The target is large ribosomal subunit protein uL18 from Dictyoglomus turgidum.

Target sequence: MIIKRSRKELRRIRHLRIRKKITGTPERPRLAVYKSLRYIYAQIIDDTKGHTLVAASSLEKELRSQLKSTKNIEAAKLVGEVIAKRALEKGIKRVVFDRGGFLYHGKVKALADSARAAGLEF

Starting minibinder sequence: GKIKAFLLSIKDRILELYKETGGKFNDTMFKVGDLIMRKYKEDKDKFGLSERDMEIIMDRFMEEMYDLKENDLFNEGNFKINLAKMINQ

Structure prediction before any mutation:
Amino acid sequence: MIIKRSRKELRRIRHLRIRKKITGTPERPRLAVYKSLRYIYAQIIDDTKGHTLVAASSLEKELRSQLKSTKNIEAAKLVGEVIAKRALEKGIKRVVFDRGGFLYHGKVKALADSARAAGLEF
Amino acid sequence: GKIKAFLLSIKDRILELYKETGGKFNDTMFKVGDLIMRKYKEDKDKFGLSERDMEIIMDRFMEEMYDLKENDLFNEGNFKINLAKMINQ
Repeated sequence: MIIKRSRKELRRIRHLRIRKKITGTPERPRLAVYKSLRYIYAQIIDDTKGHTLVAASSLEKELRSQLKSTKNIEAAKLVGEVIAKRALEKGIKRVVFDRGGFLYHGKVKALADSARAAGLEF
Repeated sequence: GKIKAFLLSIKDRILELYKETGGKFNDTMFKVGDLIMRKYKEDKDKFGLSERDMEIIMDRFMEEMYDLKENDLFNEGNFKINLAKMINQ
């Protein structure tokens, strides 16, 4: 027998845990940005299926050949431009931006600004 | 080392994720990347891992797998080989 101390309490706990959680849907998938030691990459994700719709990284040969550094502001701008163009080619126009716990400045901002300039809405 | 011990602790789950995605590159990169980040947050103190160590792990993972993709070699056999390579770095 399960003690029901907690339906009311579970509801309250869920309400306390309703924080802004960035979740992508097919209509508005999630643009996730990740930085590593040497690379910048972005994915556009349908979180309802756990499926990546588009991706771009400064590690790709096509992008890396255009860059002197794969981790600077220039690389972030290129990744943002490329992810936006790939998204638009697949009919993805609107996203929800997930900065992954990074502050919205520097490389993260450069990527986002570049993606917007290329036509992605968020 | 500490990075090798950490990666060995999740190796089997990584192989399971490859199969669960049907070997699709972008889905595999997403799911395995998420696993690494989650397990790092859970186990970093156990393995003595810094944020820089996690960044190194992600670099190794991305490098080894993009090498396969760009050469049209991303398949189960090569995934296993390159996974072992990143673990033993």

All structures and binding outcomes here are computer predictions, not laboratory measurements.

## Round 1

Would leucine in place of Glu55 and glycine in place of Asp59, both in the binder's third helix, make the binder better?

Probably not; the prediction is worse, and the starting design stays. Glu55 rests against the target's Leu37. Asp59 hydrogen-bonds to the target's Ser36 and the backbone of Leu37 and Arg38, and forms a salt bridge with Arg38. The variant cannot be placed reliably on the target. Glycine removes the carboxylate and tends to destabilize helices, but the two edits cannot be judged separately.

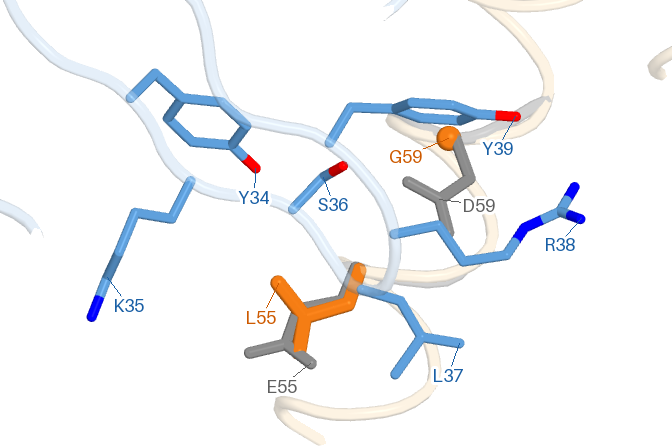
Leucine at 55 and glycine at 59, laid onto the earlier pose near target residues Ser36 to Tyr39, with old side chains gray, new ones orange and target residues blue. Each close-up shows one of several predicted models, with close polar atoms joined by dashes; the description keeps to bonds found in a majority of the models.

## Round 2

Suppose someone claims that isoleucine in place of the binder's Glu70 beats the starting design. Would you agree?

Disagree; it is predicted to bind worse and is dropped. Glu70, in the third helix, lies against the target's Lys61, and the variant has no dependable bound position. A branched hydrocarbon is plausibly a poorer neighbor for lysine than a flexible acid.

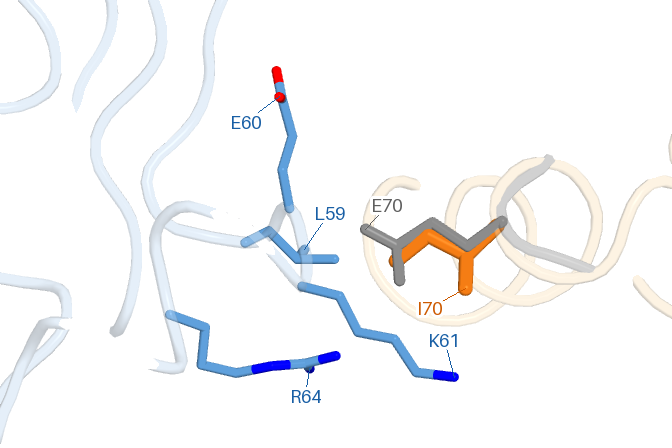
Isoleucine at 70, laid onto the earlier pose near the target's Glu60 and Lys61.

## Round 3

Does the binder hold on more tightly with glutamine in place of Met54?

Seemingly yes; predicted binding improves, and this becomes the best design so far. Neither residue keeps a consistent contact with the target from this third-helix position, so direct contacts do not explain the gain. A polar amide may simply suit an exposed site better.

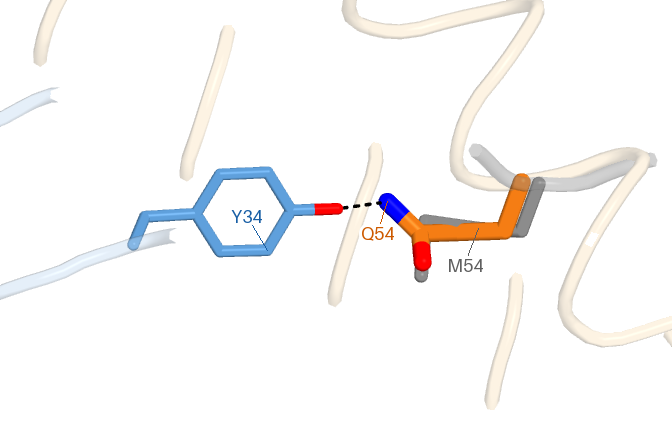
Glutamine at 54, with the target's Tyr34.

## Round 4

What should we expect from alanine in place of the binder's Asp59?

Binding is likely much impaired relative to the best design so far. In that design, Asp59 hydrogen-bonds to the target's Ser36 and Tyr41 and the backbone of Leu37 and Arg38. With alanine, no convincing complex emerges. Since alanine suits helices well, the probable cause is the missing carboxylate, which anchors the binder to this target loop.

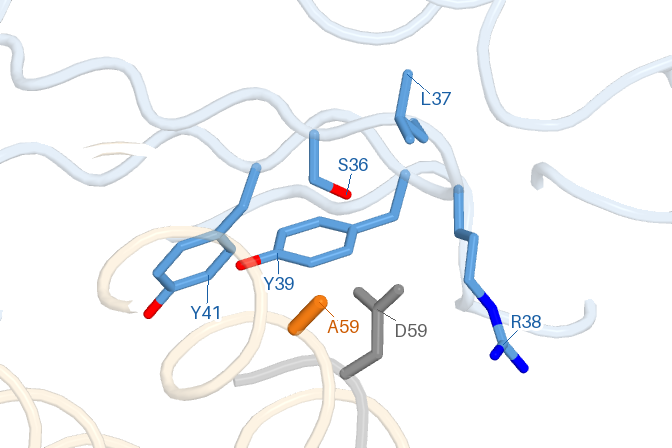
Alanine at 59, with the target's Ser36, Leu37, Arg38 and Tyr41.

## Round 5

Would threonine in place of Gln54, together with tyrosine in place of Asp59, improve the binder?

Probably not; it looks far worse in the prediction. Gln54 has no regular partner to lose, whereas Asp59 holds the target's loop around Ser36. The variant's placement is uncertain. Tyrosine is probably too bulky to reproduce aspartate's close hydrogen bonds, though threonine may contribute to the loss.

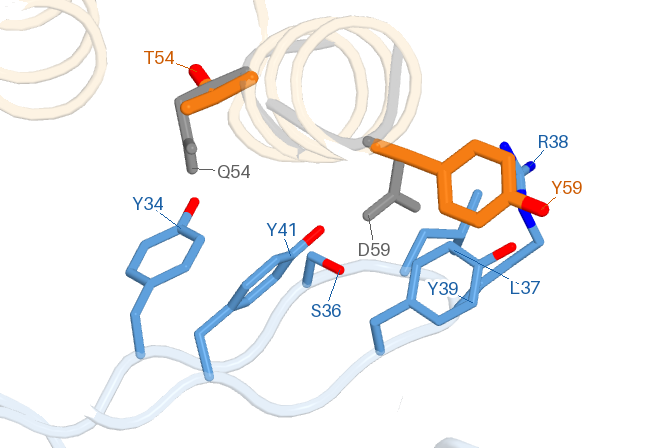
Threonine at 54 and tyrosine at 59, laid onto the earlier pose near the target's Tyr34, Ser36 and Arg38.

## Round 6

Is it fair to claim that tyrosine in place of Asp59, with glutamine in place of Glu70, gives a better binder?

No; it is predicted to bind far worse, with no trustworthy docking arrangement. Besides removing the Asp59 carboxylate, the pair neutralizes Glu70, which touches the target's Lys61 and hydrogen-bonds to its backbone. Losing Asp59 could suffice, so this says little about glutamine.

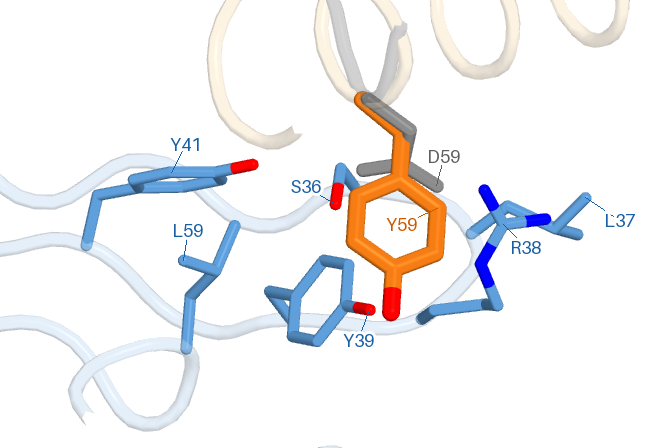
Tyrosine at 59, laid onto the earlier pose near the target's Ser36, Arg38 and Tyr41.

## Round 7

Does the binder grip more tightly with lysine in place of Glu63 and phenylalanine in place of Tyr66?

Seemingly not; its predicted grip stays similar, and neither third-helix edit is kept. Lysine gives up Glu63's salt bridge to the target's Arg38 and hydrogen bond to Tyr39, but still lies along Tyr39. The ring at binder position 66 shifts from the target's Leu59 and Glu60 to Tyr41, Ser57 and Leu59. The binder's Met29 also reaches the target's Tyr41, while its Phe30 leaves Gln43. New packing may offset the lost polar bonds.

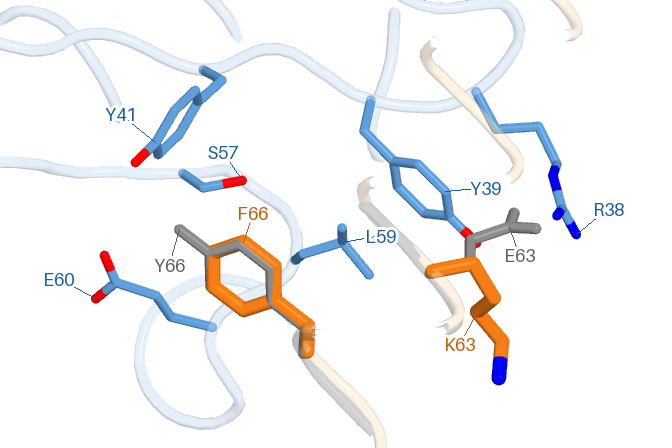
Lysine at 63 and phenylalanine at 66, with the old binder laid onto the new pose, near the target's Arg38, Tyr39, Tyr41 and Leu59.

## Round 8

How should the binder fare with glutamine in place of both Glu55 and Glu63?

Binding is likely impaired relative to the best design so far. The binder's Gln55 still touches the target's Ser36 but leaves Leu37. Its Gln63 keeps the hydrogen bond to the target's Tyr39, but loses the packing against that ring and the salt bridge to Arg38. Reduced contact at either position could account for the decline.

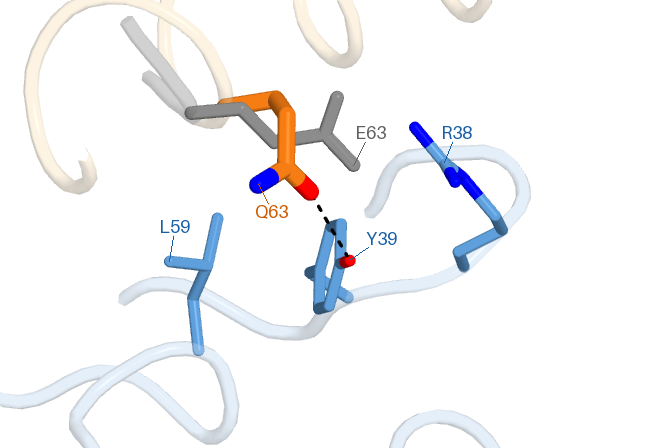
Glutamine at 63, with the target's Arg38 and Tyr39.

## Round 9

Would methionine in place of Gly33 and aspartate in place of Lys41, both in the second helix, make the binder better?

Probably, yes; the predicted gain is large, and both edits enter the best design so far. Gly33 has no lasting target contact, whereas Met33 nestles against Tyr34 and Tyr41 on the target's strands. Binder position 41 makes no persistent contact before or after, and the binder's Arg52 now meets the target's Leu37. Methionine filling space beside aromatic rings is an attractive explanation, but neither edit is tested alone.

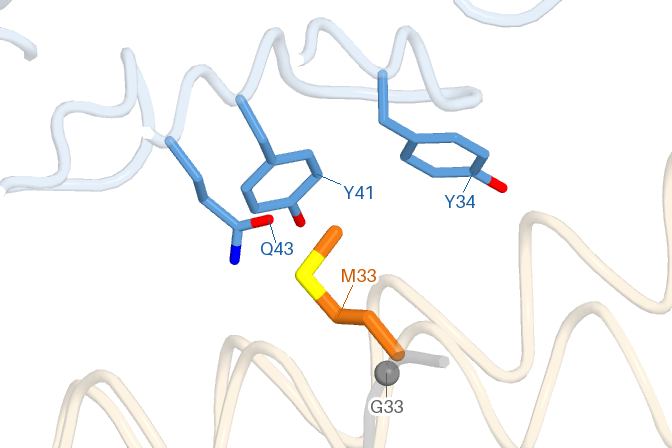
Methionine at 33, with the target's Tyr34, Tyr41 and Gln43.

## Round 10

Would you agree that leucine in place of the binder's Glu55, on its own, beats the best design so far?

Disagree; modelled binding is worse. Leucine keeps contact with the target's Ser36 and Leu37 but loses glutamate's hydrogen bond to the Leu37 backbone. The binder's Asp59 also picks up contact with Leu37 and loses its bond to the target's Tyr41. Leucine may offer too little to make up for these disturbed bonds.

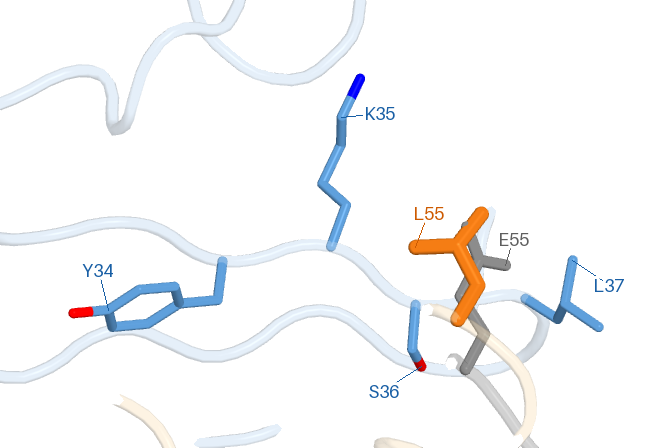
Leucine at 55, with the target's Ser36 and Leu37.

## Round 11

Does the binder hold tighter with phenylalanine in place of Asp59 and serine in place of Glu70?

Seemingly not; its predicted grip loosens greatly, and no clear binding geometry remains. Phenylalanine cannot supply aspartate's hydrogen bonds to the target's Ser36, Tyr41 and Arg38 backbone, and serine may be too short to reach Lys61. Their separate costs are unknown.

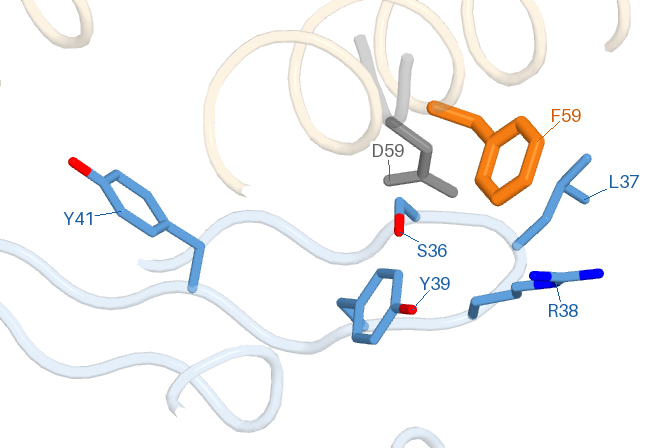
Phenylalanine at 59, with the target's Ser36, Arg38 and Tyr41.

## Round 12

What is the expected result of glutamine in place of the binder's Met62 and histidine in place of its Glu70?

Binding is likely much impaired, and the variant finds no reliable seat. Met62, in the third helix, leans on the target's Tyr41, while Glu70 bonds to the Lys61 backbone. A polar amide may cover the tyrosine less well, and histidine lacks glutamate's reach and negative charge. Either edit could be responsible.

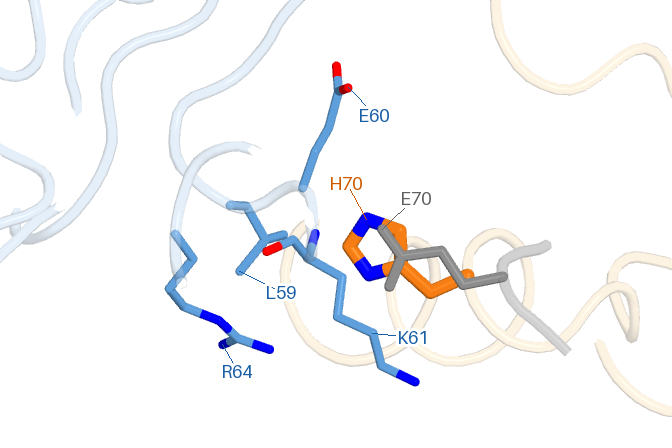
Histidine at 70, with the target's Glu60 and Lys61.

## Round 13

Would glycine in place of Glu63 improve the binder?

Probably not; the prediction is far worse. Glycine loses glutamate's contacts with the target's Arg38 and Tyr39 and only grazes Leu59. The binder's Asp59 takes over the Arg38 salt bridge but loses its bond to Tyr41, and its Glu55 lets go of Ser36 and the Leu37 backbone. New contacts from the binder's Met62 and Tyr66 do not rescue it. Given round 7, side-chain length and helix stability may matter as well as charge.

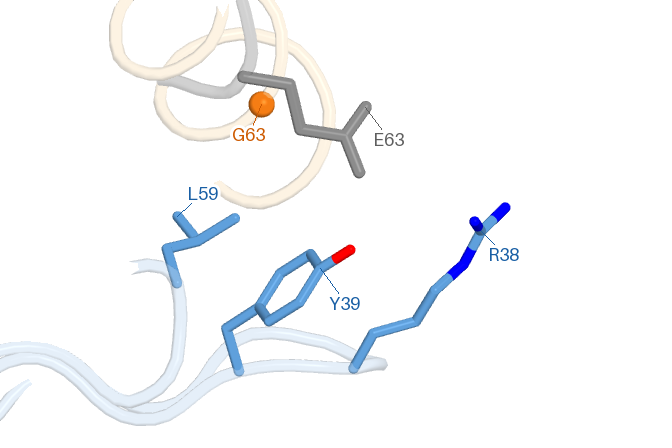
Glycine at 63, with the target's Arg38, Tyr39 and Leu59.

## Round 14

Suppose the claim is that valine in place of Met62 makes a better binder. Does it stand?

No; the variant is predicted to bind far worse. Valine still touches the target's Tyr41 and adds Leu59, and the binder's Asp59 gains contacts with Leu37 and Arg38. Yet hydrogen bonds disappear between binder Asp27 and target His51, binder Glu55 and the target's Leu37 backbone, and binder Asp59 and target Tyr41. The short, branched side chain may change how the whole binder sits.

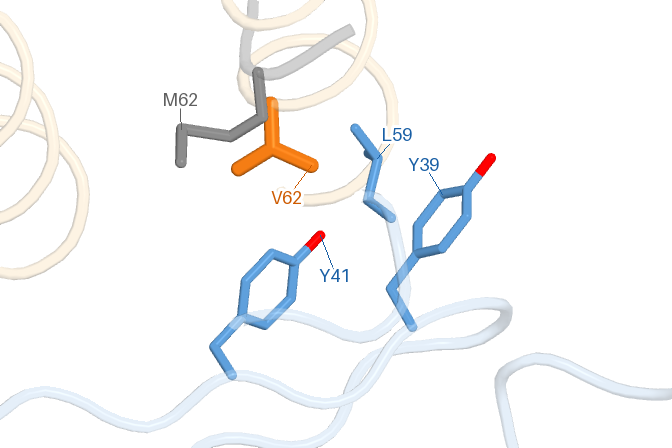
Valine at 62, with the target's Tyr41 and Leu59.

## Round 15

Does the binder hold on better with threonine in place of Met33 and tryptophan in place of Asp59?

Seemingly not; its computed grip is far looser, and its position becomes uncertain. Threonine has less reach toward the target's Tyr34 and Tyr41, and tryptophan puts a bulky ring where aspartate bonds to the loop. Because losing Asp59 is costly alone, the value of Met33 remains unresolved.

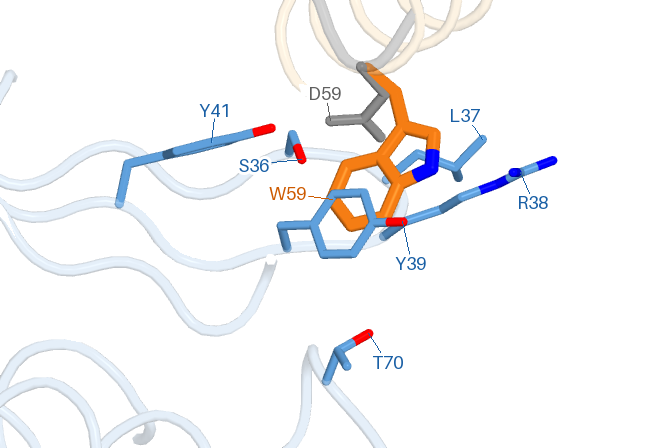
Tryptophan at 59, laid onto the earlier pose near the target's Ser36, Arg38 and Tyr41.

## Round 16

What outcome is expected for leucine in place of the binder's Phe30?

Binding is likely impaired relative to the best design so far. From the second helix, Phe30 covers the target's Gln43 and Ile45. Leucine keeps only Ile45, although the binder's Asp27 settles against the target's His51. A flat ring probably spans these strand residues better than a branched chain.

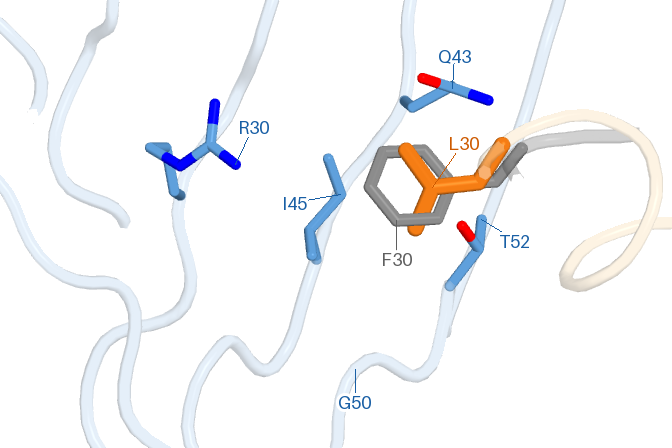
Leucine at 30, with the target's Gln43 and Ile45.

## Round 17

Would valine in place of Glu63 make the binder better?

Probably not; modelled binding is far worse. Valine touches the target's Tyr39 but forms neither the hydrogen bond to it nor the salt bridge to Arg38. The binder's contacts with the target's Ser36 and Leu37 rearrange, and its Asp59 again loses the bond to Tyr41. As with glycine, a short residue that favors helices poorly seems to unsettle its neighbors.

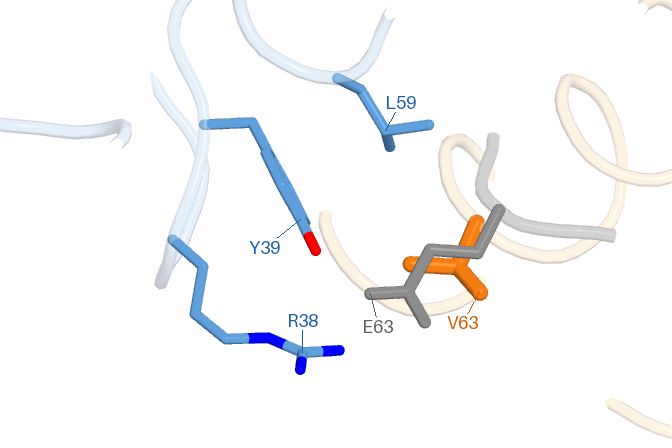
Valine at 63, with the target's Arg38 and Tyr39.

## Round 18

Would you agree that tyrosine in place of the binder's Glu55 beats the best design so far?

Disagree; predicted binding is about equal, so glutamate stays. Like leucine, tyrosine keeps contact with the target's Ser36 and Leu37 and forfeits the backbone hydrogen bond. However, it also reaches the target's Tyr34, and the binder's Asp59 retains its bond to Tyr41. The added ring contact may repay the loss.

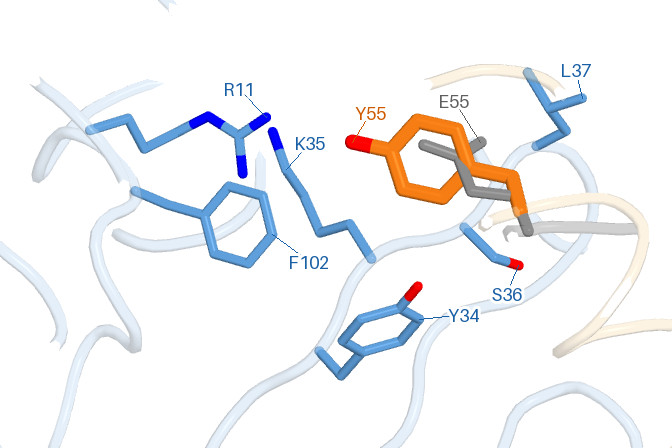
Tyrosine at 55, with the target's Tyr34, Ser36 and Leu37.

## Round 19

Does the binder hold on more tightly with histidine in place of Phe30?

Seemingly yes; predicted binding improves, and the edit is kept. Histidine touches both Gln43 and Ile45 on the target, as phenylalanine does, while the binder's Asp27 trades its hydrogen bond to the target's His51 for packing. A more polar ring may suit this partly polar patch, though the contacts do not clearly explain the gain.

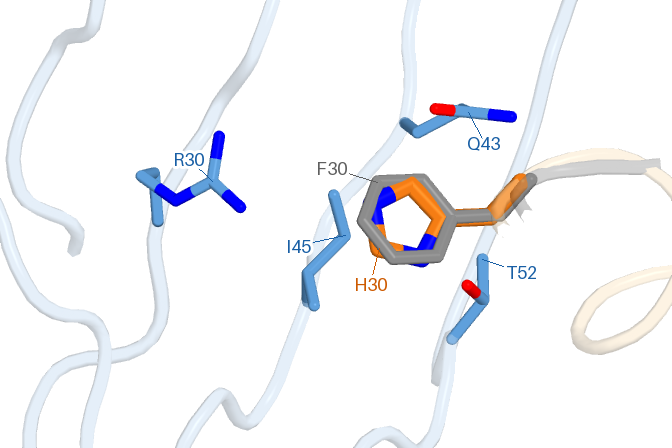
Histidine at 30, with the target's Gln43 and Ile45.

The best design overall carries His30, Met33, Asp41 and Gln54, and is predicted to bind far better than the start. In its confidently modelled interface, the binder's Gln54 now hydrogen-bonds to the target's Tyr34.

Final sequence: GKIKAFLLSIKDRILELYKETGGKFNDTMHKVMDLIMRKYDEDKDKFGLSERDQEIIMDRFMEEMYDLKENDLFNEGNFKINLAKMINQ

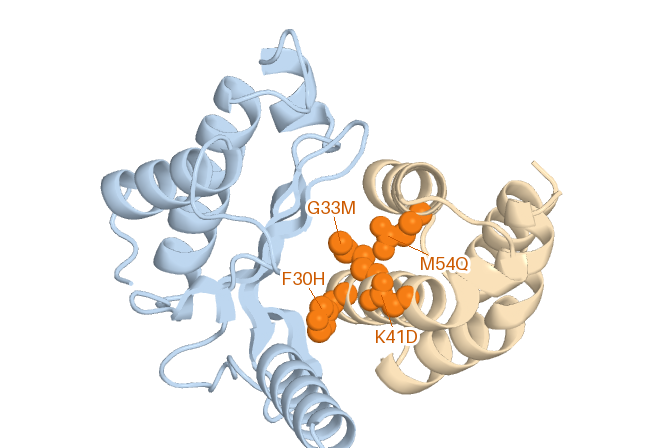
The final complex, with the target pale blue, the binder pale orange and side chains that differ from the start as orange spheres.

What does this target want from a binder? Along the binder's third helix, the predictions favor aspartate at 59, bonding to the target's Ser36, Tyr41 and Arg38 backbone. They also favor methionine at 62 against the target's Tyr41, glutamate at 70 beside Lys61, and glutamine over methionine at 54. Binder position 63 appears to need a long side chain, with glutamate the best-supported choice beside the target's Arg38 and Tyr39; lysine breaks even in combination with Phe66. At 55, glutamate and tyrosine fare similarly.

Along the second helix, the predictions favor a ring at 30, preferably histidine, over the target's Gln43 and Ile45. They also favor methionine at 33 against the target's Tyr34 and Tyr41, tested together with the binder's Asp41.

They argue against replacing the binder's Asp59, and against leucine at 30 or 55, valine at 62, glycine or valine at 63, and isoleucine at 70.